Client: The target is Protein SprT from Gammaproteobacteria: MNTLIQPINTEQQAEVRQETQRYIALAGELLDREFAPIEVKFDLSGTTAGMFKFDGERSLIRYNPWIFAKYYEENLHDTVPHEVAHYIVHSIKGNRRLKPHGREWQSLMQAFGANPSATFKLDLEGIPQRKQRTHDYHCGCRSHEVSTTRHHRMQRGATYLCRYCNGPLKYRGEQGASEVG

The starting nanobody, numbered sequentially, is: QVQLQESGGGTVQPGGSLKLSCSAAPELDLSSYAAGWFRQAPGQEREFVAGIEPLLGLAYYADSVKGRFTISRDNAMNAVYLQMNSVKAEDTAVYYCAASKNILGLRNPERILYWGQGTQVTVSS

Backbone model:
Amino acid sequence: MNTLIQPINTEQQAEVRQETQRYIALAGELLDREFAPIEVKFDLSGTTAGMFKFDGERSLIRYNPWIFAKYYEENLHDTVPHEVAHYIVHSIKGNRRLKPHGREWQSLMQAFGANPSATFKLDLEGIPQRKQRTHDYHCGCRSHEVSTTRHHRMQRGATYLCRYCNGPLKYRGEQGASEVG
Amino acid sequence: QVQLQESGGGTVQPGGSLKLSCSAAPELDLSSYAAGWFRQAPGQEREFVAGIEPLLGLAYYADSVKGRFTISRDNAMNAVYLQMNSVKAEDTAVYYCAASKNILGLRNPERILYWGQGTQVTVSS
Repeated sequence: MNTLIQPINTEQQAEVRQETQRYIALAGELLDREFAPIEVKFDLSGTTAGMFKFDGERSLIRYNPWIFAKYYEENLHDTVPHEVAHYIVHSIKGNRRLKPHGREWQSLMQAFGANPSATFKLDLEGIPQRKQRTHDYHCGCRSHEVSTTRHHRMQRGATYLCRYCNGPLKYRGEQGASEVG
Repeated sequence: QVQLQESGGGTVQPGGSLKLSCSAAPELDLSSYAAGWFRQAPGQEREFVAGIEPLLGLAYYADSVKGRFTISRDNAMNAVYLQMNSVKAEDTAVYYCAASKNILGLRNPERILYWGQGTQVTVSS
């Protein structure tokens, strides 16, 4: 459960939709062409901030509302034009085997006044994602958090020793997956 | 100083073909500009013919030449070309190479940053 970061609210979602449309309109002006408005959803989770999709008939942009909540201004100014640039290149070039962040995409990002880097380093603390469960063991001197894989080996008879006291690890309980924060 | 230099003008028969070239001085990198062609017939205003924009390399044409003329750019040669096919008498004009910041500026003669000197194209039997 993510109790530290809430997803962007309705007002923020409206601003992200508006900014998406603003970049589409800007591309239209720059290229003297009309581009249709695009459907926007806030249904991404995990480590990806945004995604452009085309399913053969419809174009769609999906945003991660938790990543936007944590890094609102950065995503508004970088992720939004990033996905719009994919939409614009796709609208003009179609499904040709272009590099996703090739010359066409980079030219649009620069014209948008946005960062053309494909790499975006994020601290994902507090963002909902699946966590590996850990299992609590104790050796007599300290606690050990043991992966589920190693825990199952121990339940089947494997013995692990503490590196510090050489005592065998004994099971105390399960630590559920949790958000960092 | 001359920044854009046209060549390739001349006389051509109706239905024929002609290729115009425009070379930019080394200090003017055409790949960073919208570049294209205007034309002016006697007694007429200078009108947009064709342009190519710098972001995606998209080509744009006046309705009167669409399907007959093709614009292209060679960034290595710092040049833009106009291939004129199926020419008509109404294509007779002085053709000017032009460059502007973007395609919208290219469609507006007042926004043109660089003009060539012009080359005459005459379509006659």

Consultant: Every structure here, and every verdict on whether binding rises, falls or holds, is computed rather than measured.

Client: The binder's R107, in CDR3, forms a salt bridge with target D32. Following R107K, how does binding compare with the starting design?

Consultant: It is predicted to bind better and becomes the baseline. K107 keeps the bridge, and binder L55 gains contact with target S107. Both side chains are positive, so the contacts don't clearly explain lysine's advantage.

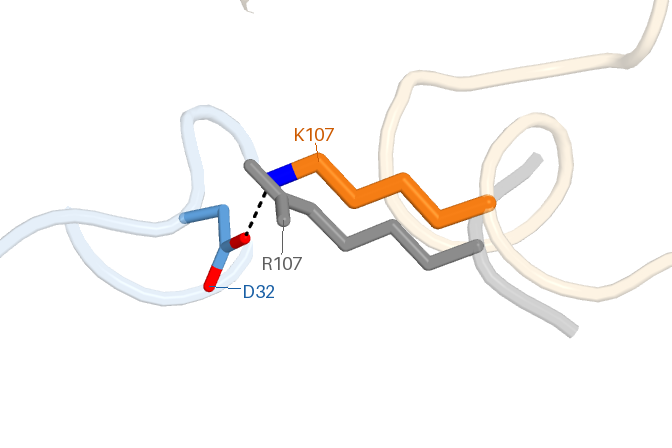
R107K beside target D32, with the old side chain gray, the new one orange and target residues blue. These views use one predicted model apiece and draw its polar contacts as dashes; a bond that most other predictions lack is treated as absent in the text.

Client: Binder L58, in CDR2, rests against target R33 and I92, and L104, in CDR3, against E29 and D32. Would you expect L58R/L104F to destabilise the complex?

Consultant: Yes, it is likely much less stable, with no reliable placement of the binder. Arginine beside target R33 could cause charge repulsion, though the bulkier F104 may contribute.

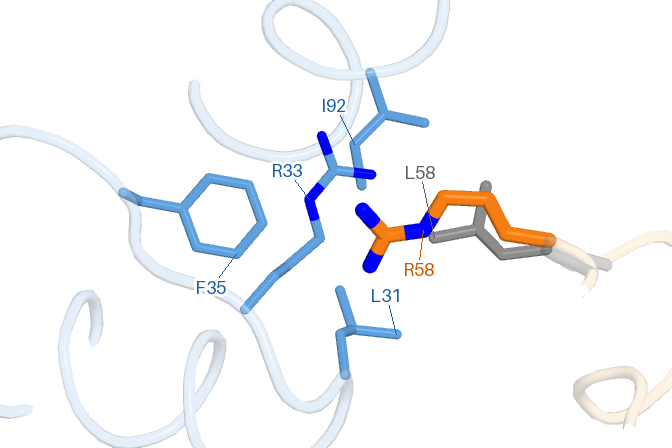
L58R overlaid on the earlier pose, with target L31, R33, F35 and I92.

Client: Binder L56, in CDR2, touches target L31, I92, E104 and L108 and has a backbone hydrogen bond with K93. Is L56F/L104V a downgrade?

Consultant: No, a predicted upgrade, and both edits carry forward. F56 loses that bond but adds target I88 and V89, while V104 touches only D32. The ring plausibly fills the hydrophobic patch between helices more fully, though neither edit is tested alone.

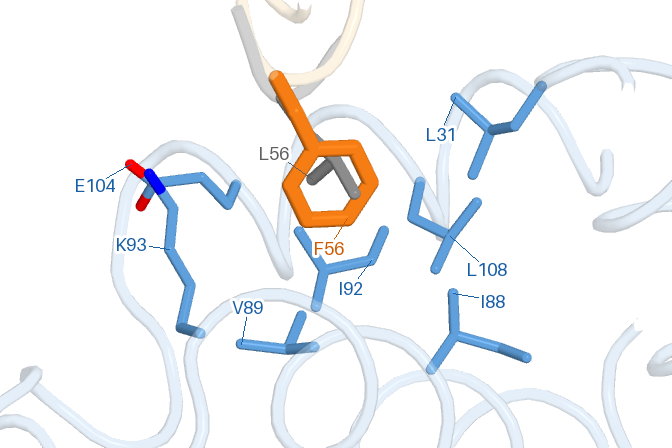
L56F among target L31, I88, V89, I92, K93, E104 and L108.

Client: Binder L55, in CDR2, lies against target L30, L31, S107 and A111, and V104 against D32. Does L55N/V104N make the binder stick better?

Consultant: No, predicted binding is worse. N55 only hydrogen-bonds to target S107, while N104 keeps D32 and bonds to E29's backbone. The new bonds probably don't repay the lost hydrophobic packing.

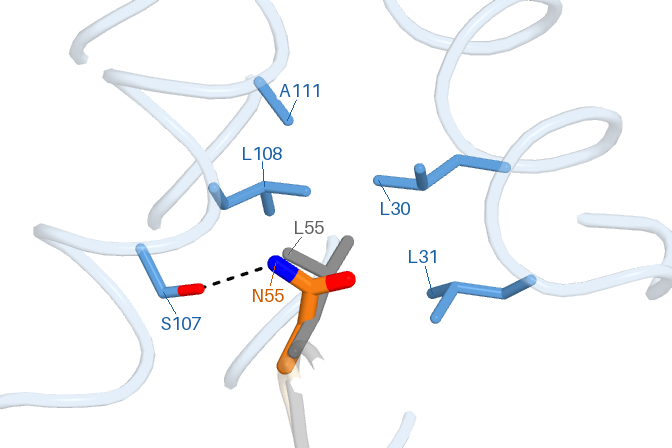
L55N near target L30, L31, S107, L108 and A111.

Client: Binder Y60, in CDR2, hydrogen-bonds to target L31's backbone. How does L55F/Y60S compare with the baseline?

Consultant: It is predicted to bind worse. F55 keeps leucine's partners and adds target L108. Binder positions 54 and 55 gain backbone bonds with target R103, and F56 reaches K93. But S60 makes no lasting contact, so losing tyrosine's bond may outweigh those gains, or F55 may fit awkwardly.

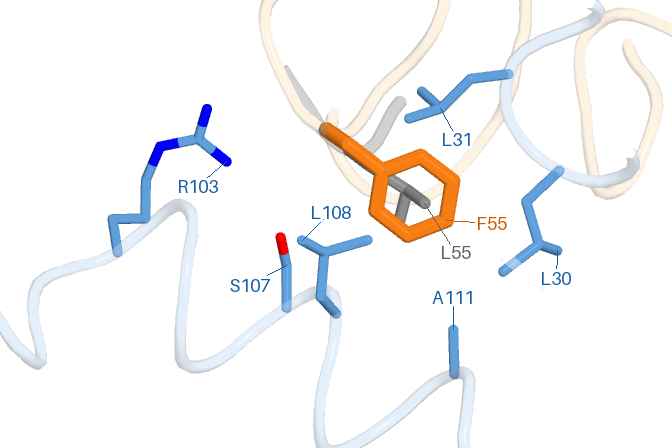
L55F near target L30, L31, R103, S107, L108 and A111.

Client: Binder F56 covers the hydrophobic patch, and L58 now touches only target I92. Would F56P/L58T destabilise the complex?

Consultant: Yes, severely in the prediction, which finds no dependable pose. Both replacements offer less hydrophobic surface, and proline may also distort CDR2.

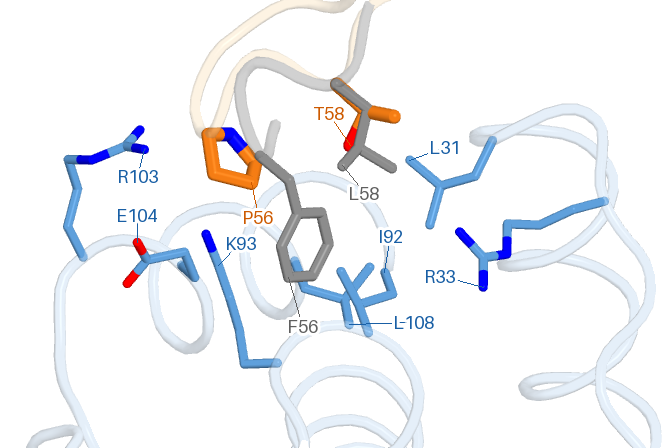
F56P/L58T overlaid on the earlier pose, with target L31, R33, I92, K93, R103, E104 and L108.

Client: With binder L55 on the target's leucines and K107 bridging to D32, is L55N/K107R a downgrade?

Consultant: Yes, a predicted downgrade. R107 keeps the bridge, but N55 touches only target S107. Lost packing is again a plausible cause, although this mutant also undoes the favorable lysine edit.

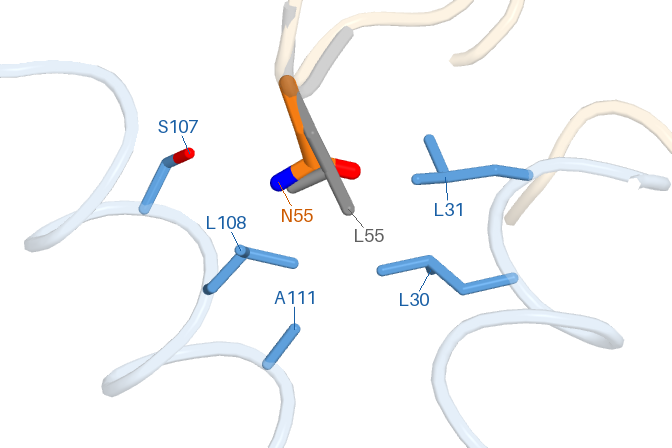
L55N with target L30, L31, S107, L108 and A111.

Client: Binder P54, in CDR2, just grazes target R103. Does P54R/K107R improve binding?

Consultant: No, it is expected to weaken it. R54 finds no steady partner, and R107 still pairs with target D32. Losing proline's rigidity or placing a positive charge near target R103 could hurt, but the return to arginine at 107 might suffice.

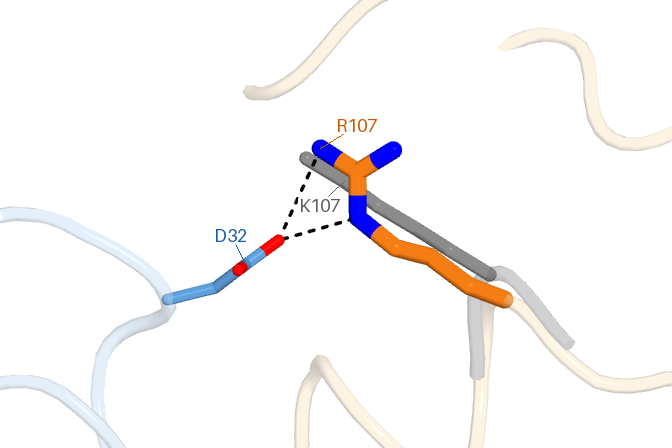
K107R beside target D32.

Client: Binder I103, in CDR3, touches target L31 and D32, and L55 still meets L30, L31, S107 and A111. How does L55I/I103M compare?

Consultant: It is predicted to bind better and becomes the baseline. I55 trades target L30 and A111 for E104 and L108. M103 keeps isoleucine's contacts and adds backbone-to-backbone hydrogen bonds with target E29 and L30. Binder N102 now touches those two as well, and F56 reaches K93, while L58 leaves I92. Unbranched methionine may let CDR3 settle closer, but the edits' contributions can't be separated.

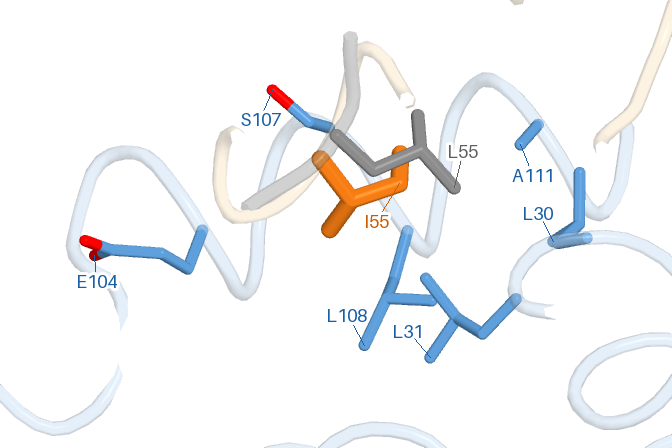
L55I among target L30, L31, E104, S107, L108 and A111.

Client: Given those contacts for binder I55 and N102, would I55D/N102D destabilise the complex?

Consultant: Yes, greatly, as modelled, and no convincing pose emerges. The aspartates would sit near target E104 and E29 respectively, so repulsion is plausible, along with the cost of burying charge against leucines.

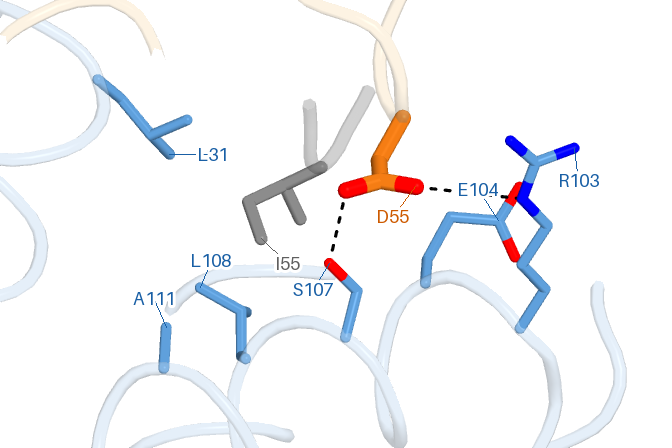
I55D near target L31, R103, E104, S107, L108 and A111.

Client: Binder F56 contacts target L31, I88, V89, I92, K93 and E104, and K107 pairs with D32. Is F56Y/K107H a downgrade?

Consultant: Yes, a large predicted one, with the binder's position left uncertain. Tyrosine may push a hydroxyl into a hydrophobic space, and histidine, shorter and mostly neutral, is a poor salt-bridge partner.

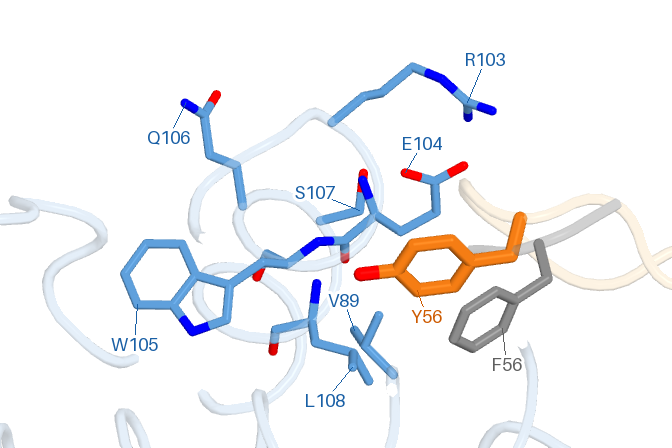
F56Y overlaid on the earlier pose, with target V89 and R103 through L108.

Client: In CDR3, K101 brushes target L30, while M103 holds E29 through D32. Does K101Y/M103H make the binder stick better?

Consultant: No, predicted binding is far worse. Y101 has no stable contact, and H103 retains only target D32. Binder N102 loses its contact with E29, V104 its backbone bond to E29, and K107 its packing against D32. That suggests CDR3 loosens, perhaps because histidine suits target L31 poorly.

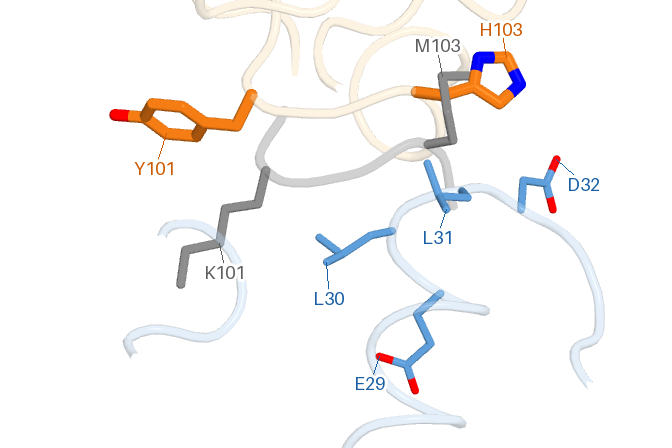
K101Y/M103H beside target E29, L30, L31 and D32.

Client: Binder F56 and Y60 both engage target L31, by packing and hydrogen bonding respectively. How does F56Y/Y60W compare?

Consultant: It is predicted to bind far worse, without a trustworthy pose. Tryptophan is bulkier and lacks Y60's hydroxyl. Both F56Y mutants fare badly, which casts suspicion on that edit without isolating it.

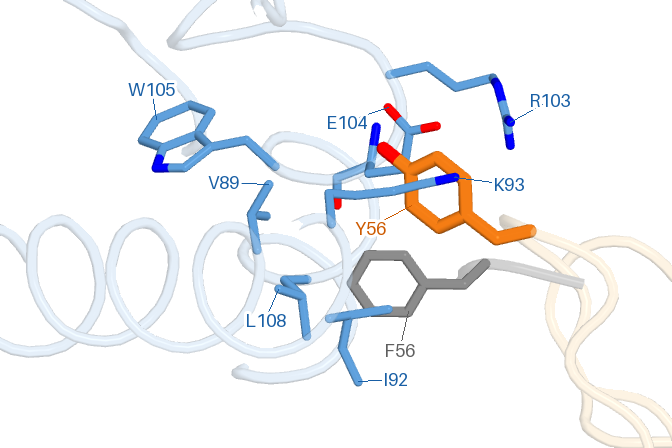
F56Y overlaid on the earlier pose, with target V89, I92, K93, R103, E104, W105 and L108.

Client: Binder R111, in CDR3, forms a salt bridge with target E29, and Y60 still bonds to L31's backbone. Would Y60P/R111E destabilise the complex?

Consultant: Yes, it is likely destabilised. Neither new residue holds a contact, although binder L58 regains target I92. Proline cannot donate the hydrogen bond, and glutamate probably repels E29.

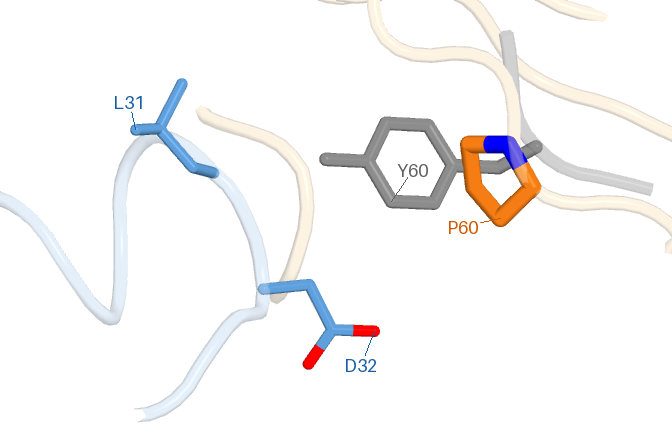
Y60P near target L31 and D32.

Client: Binder N102 touches target E29 and L30. V104 touches E29 and D32 and shares a backbone bond with E29. Is N102F/V104R a downgrade?

Consultant: No, a predicted upgrade, and both edits are kept. F102 adds target L26. R104 keeps valine's contacts, adds salt bridges with E29, D32 and E34, and hydrogen-bonds to the backbones of G28 and R33. Binder I55 also gains target L30, and L58 regains I92. Arginine seems well matched to this acidic stretch, and phenylalanine to the neighboring leucines, so either or both may be responsible.

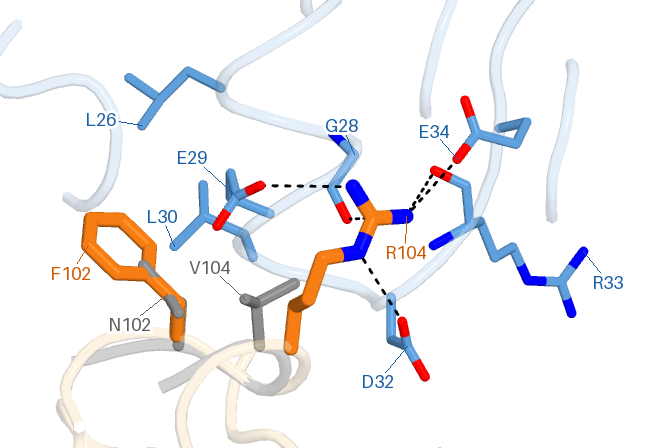
N102F/V104R with target L26, G28, E29, L30, D32, R33 and E34.

Client: Which design is best overall?

Consultant: That mutant, carrying L55I/L56F/N102F/I103M/L104R/R107K relative to the start. It is predicted to bind far better than the starting design, with a confidently modelled interface.

Its sequence is: QVQLQESGGGTVQPGGSLKLSCSAAPELDLSSYAAGWFRQAPGQEREFVAGIEPIFGLAYYADSVKGRFTISRDNAMNAVYLQMNSVKAEDTAVYYCAASKFMRGLKNPERILYWGQGTQVTVSS

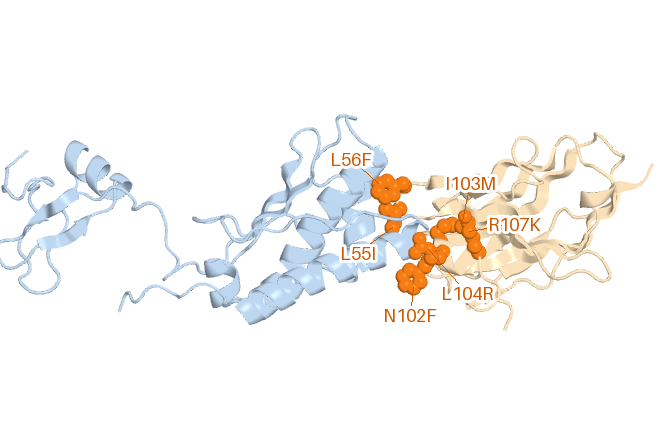
The final complex, with the target pale blue, the binder pale orange and side chains that differ from the start as orange spheres.

Client: What does this target want from a binder?

Consultant: The predictions favor hydrophobic CDR2 side chains on the helical surface around target L31, I92 and L108: isoleucine at binder position 55, phenylalanine at 56 and leucine at 58, with Y60 bonding to L31's backbone. In CDR3, they favor F102 against target L26 and L30, M103 against L31 with its backbone bonded to E29 and L30, and positive R104, K107 and R111 facing the acidic stretch of E29, D32 and E34.

They argue against polar residues at binder 55, tyrosine or proline at 56, arginine at 58, replacing Y60, histidine at 103 or 107, and negative charge at 102 or 111. Only the preference for lysine over arginine at 107 rests on a single edit; the rest is inferred from pairs.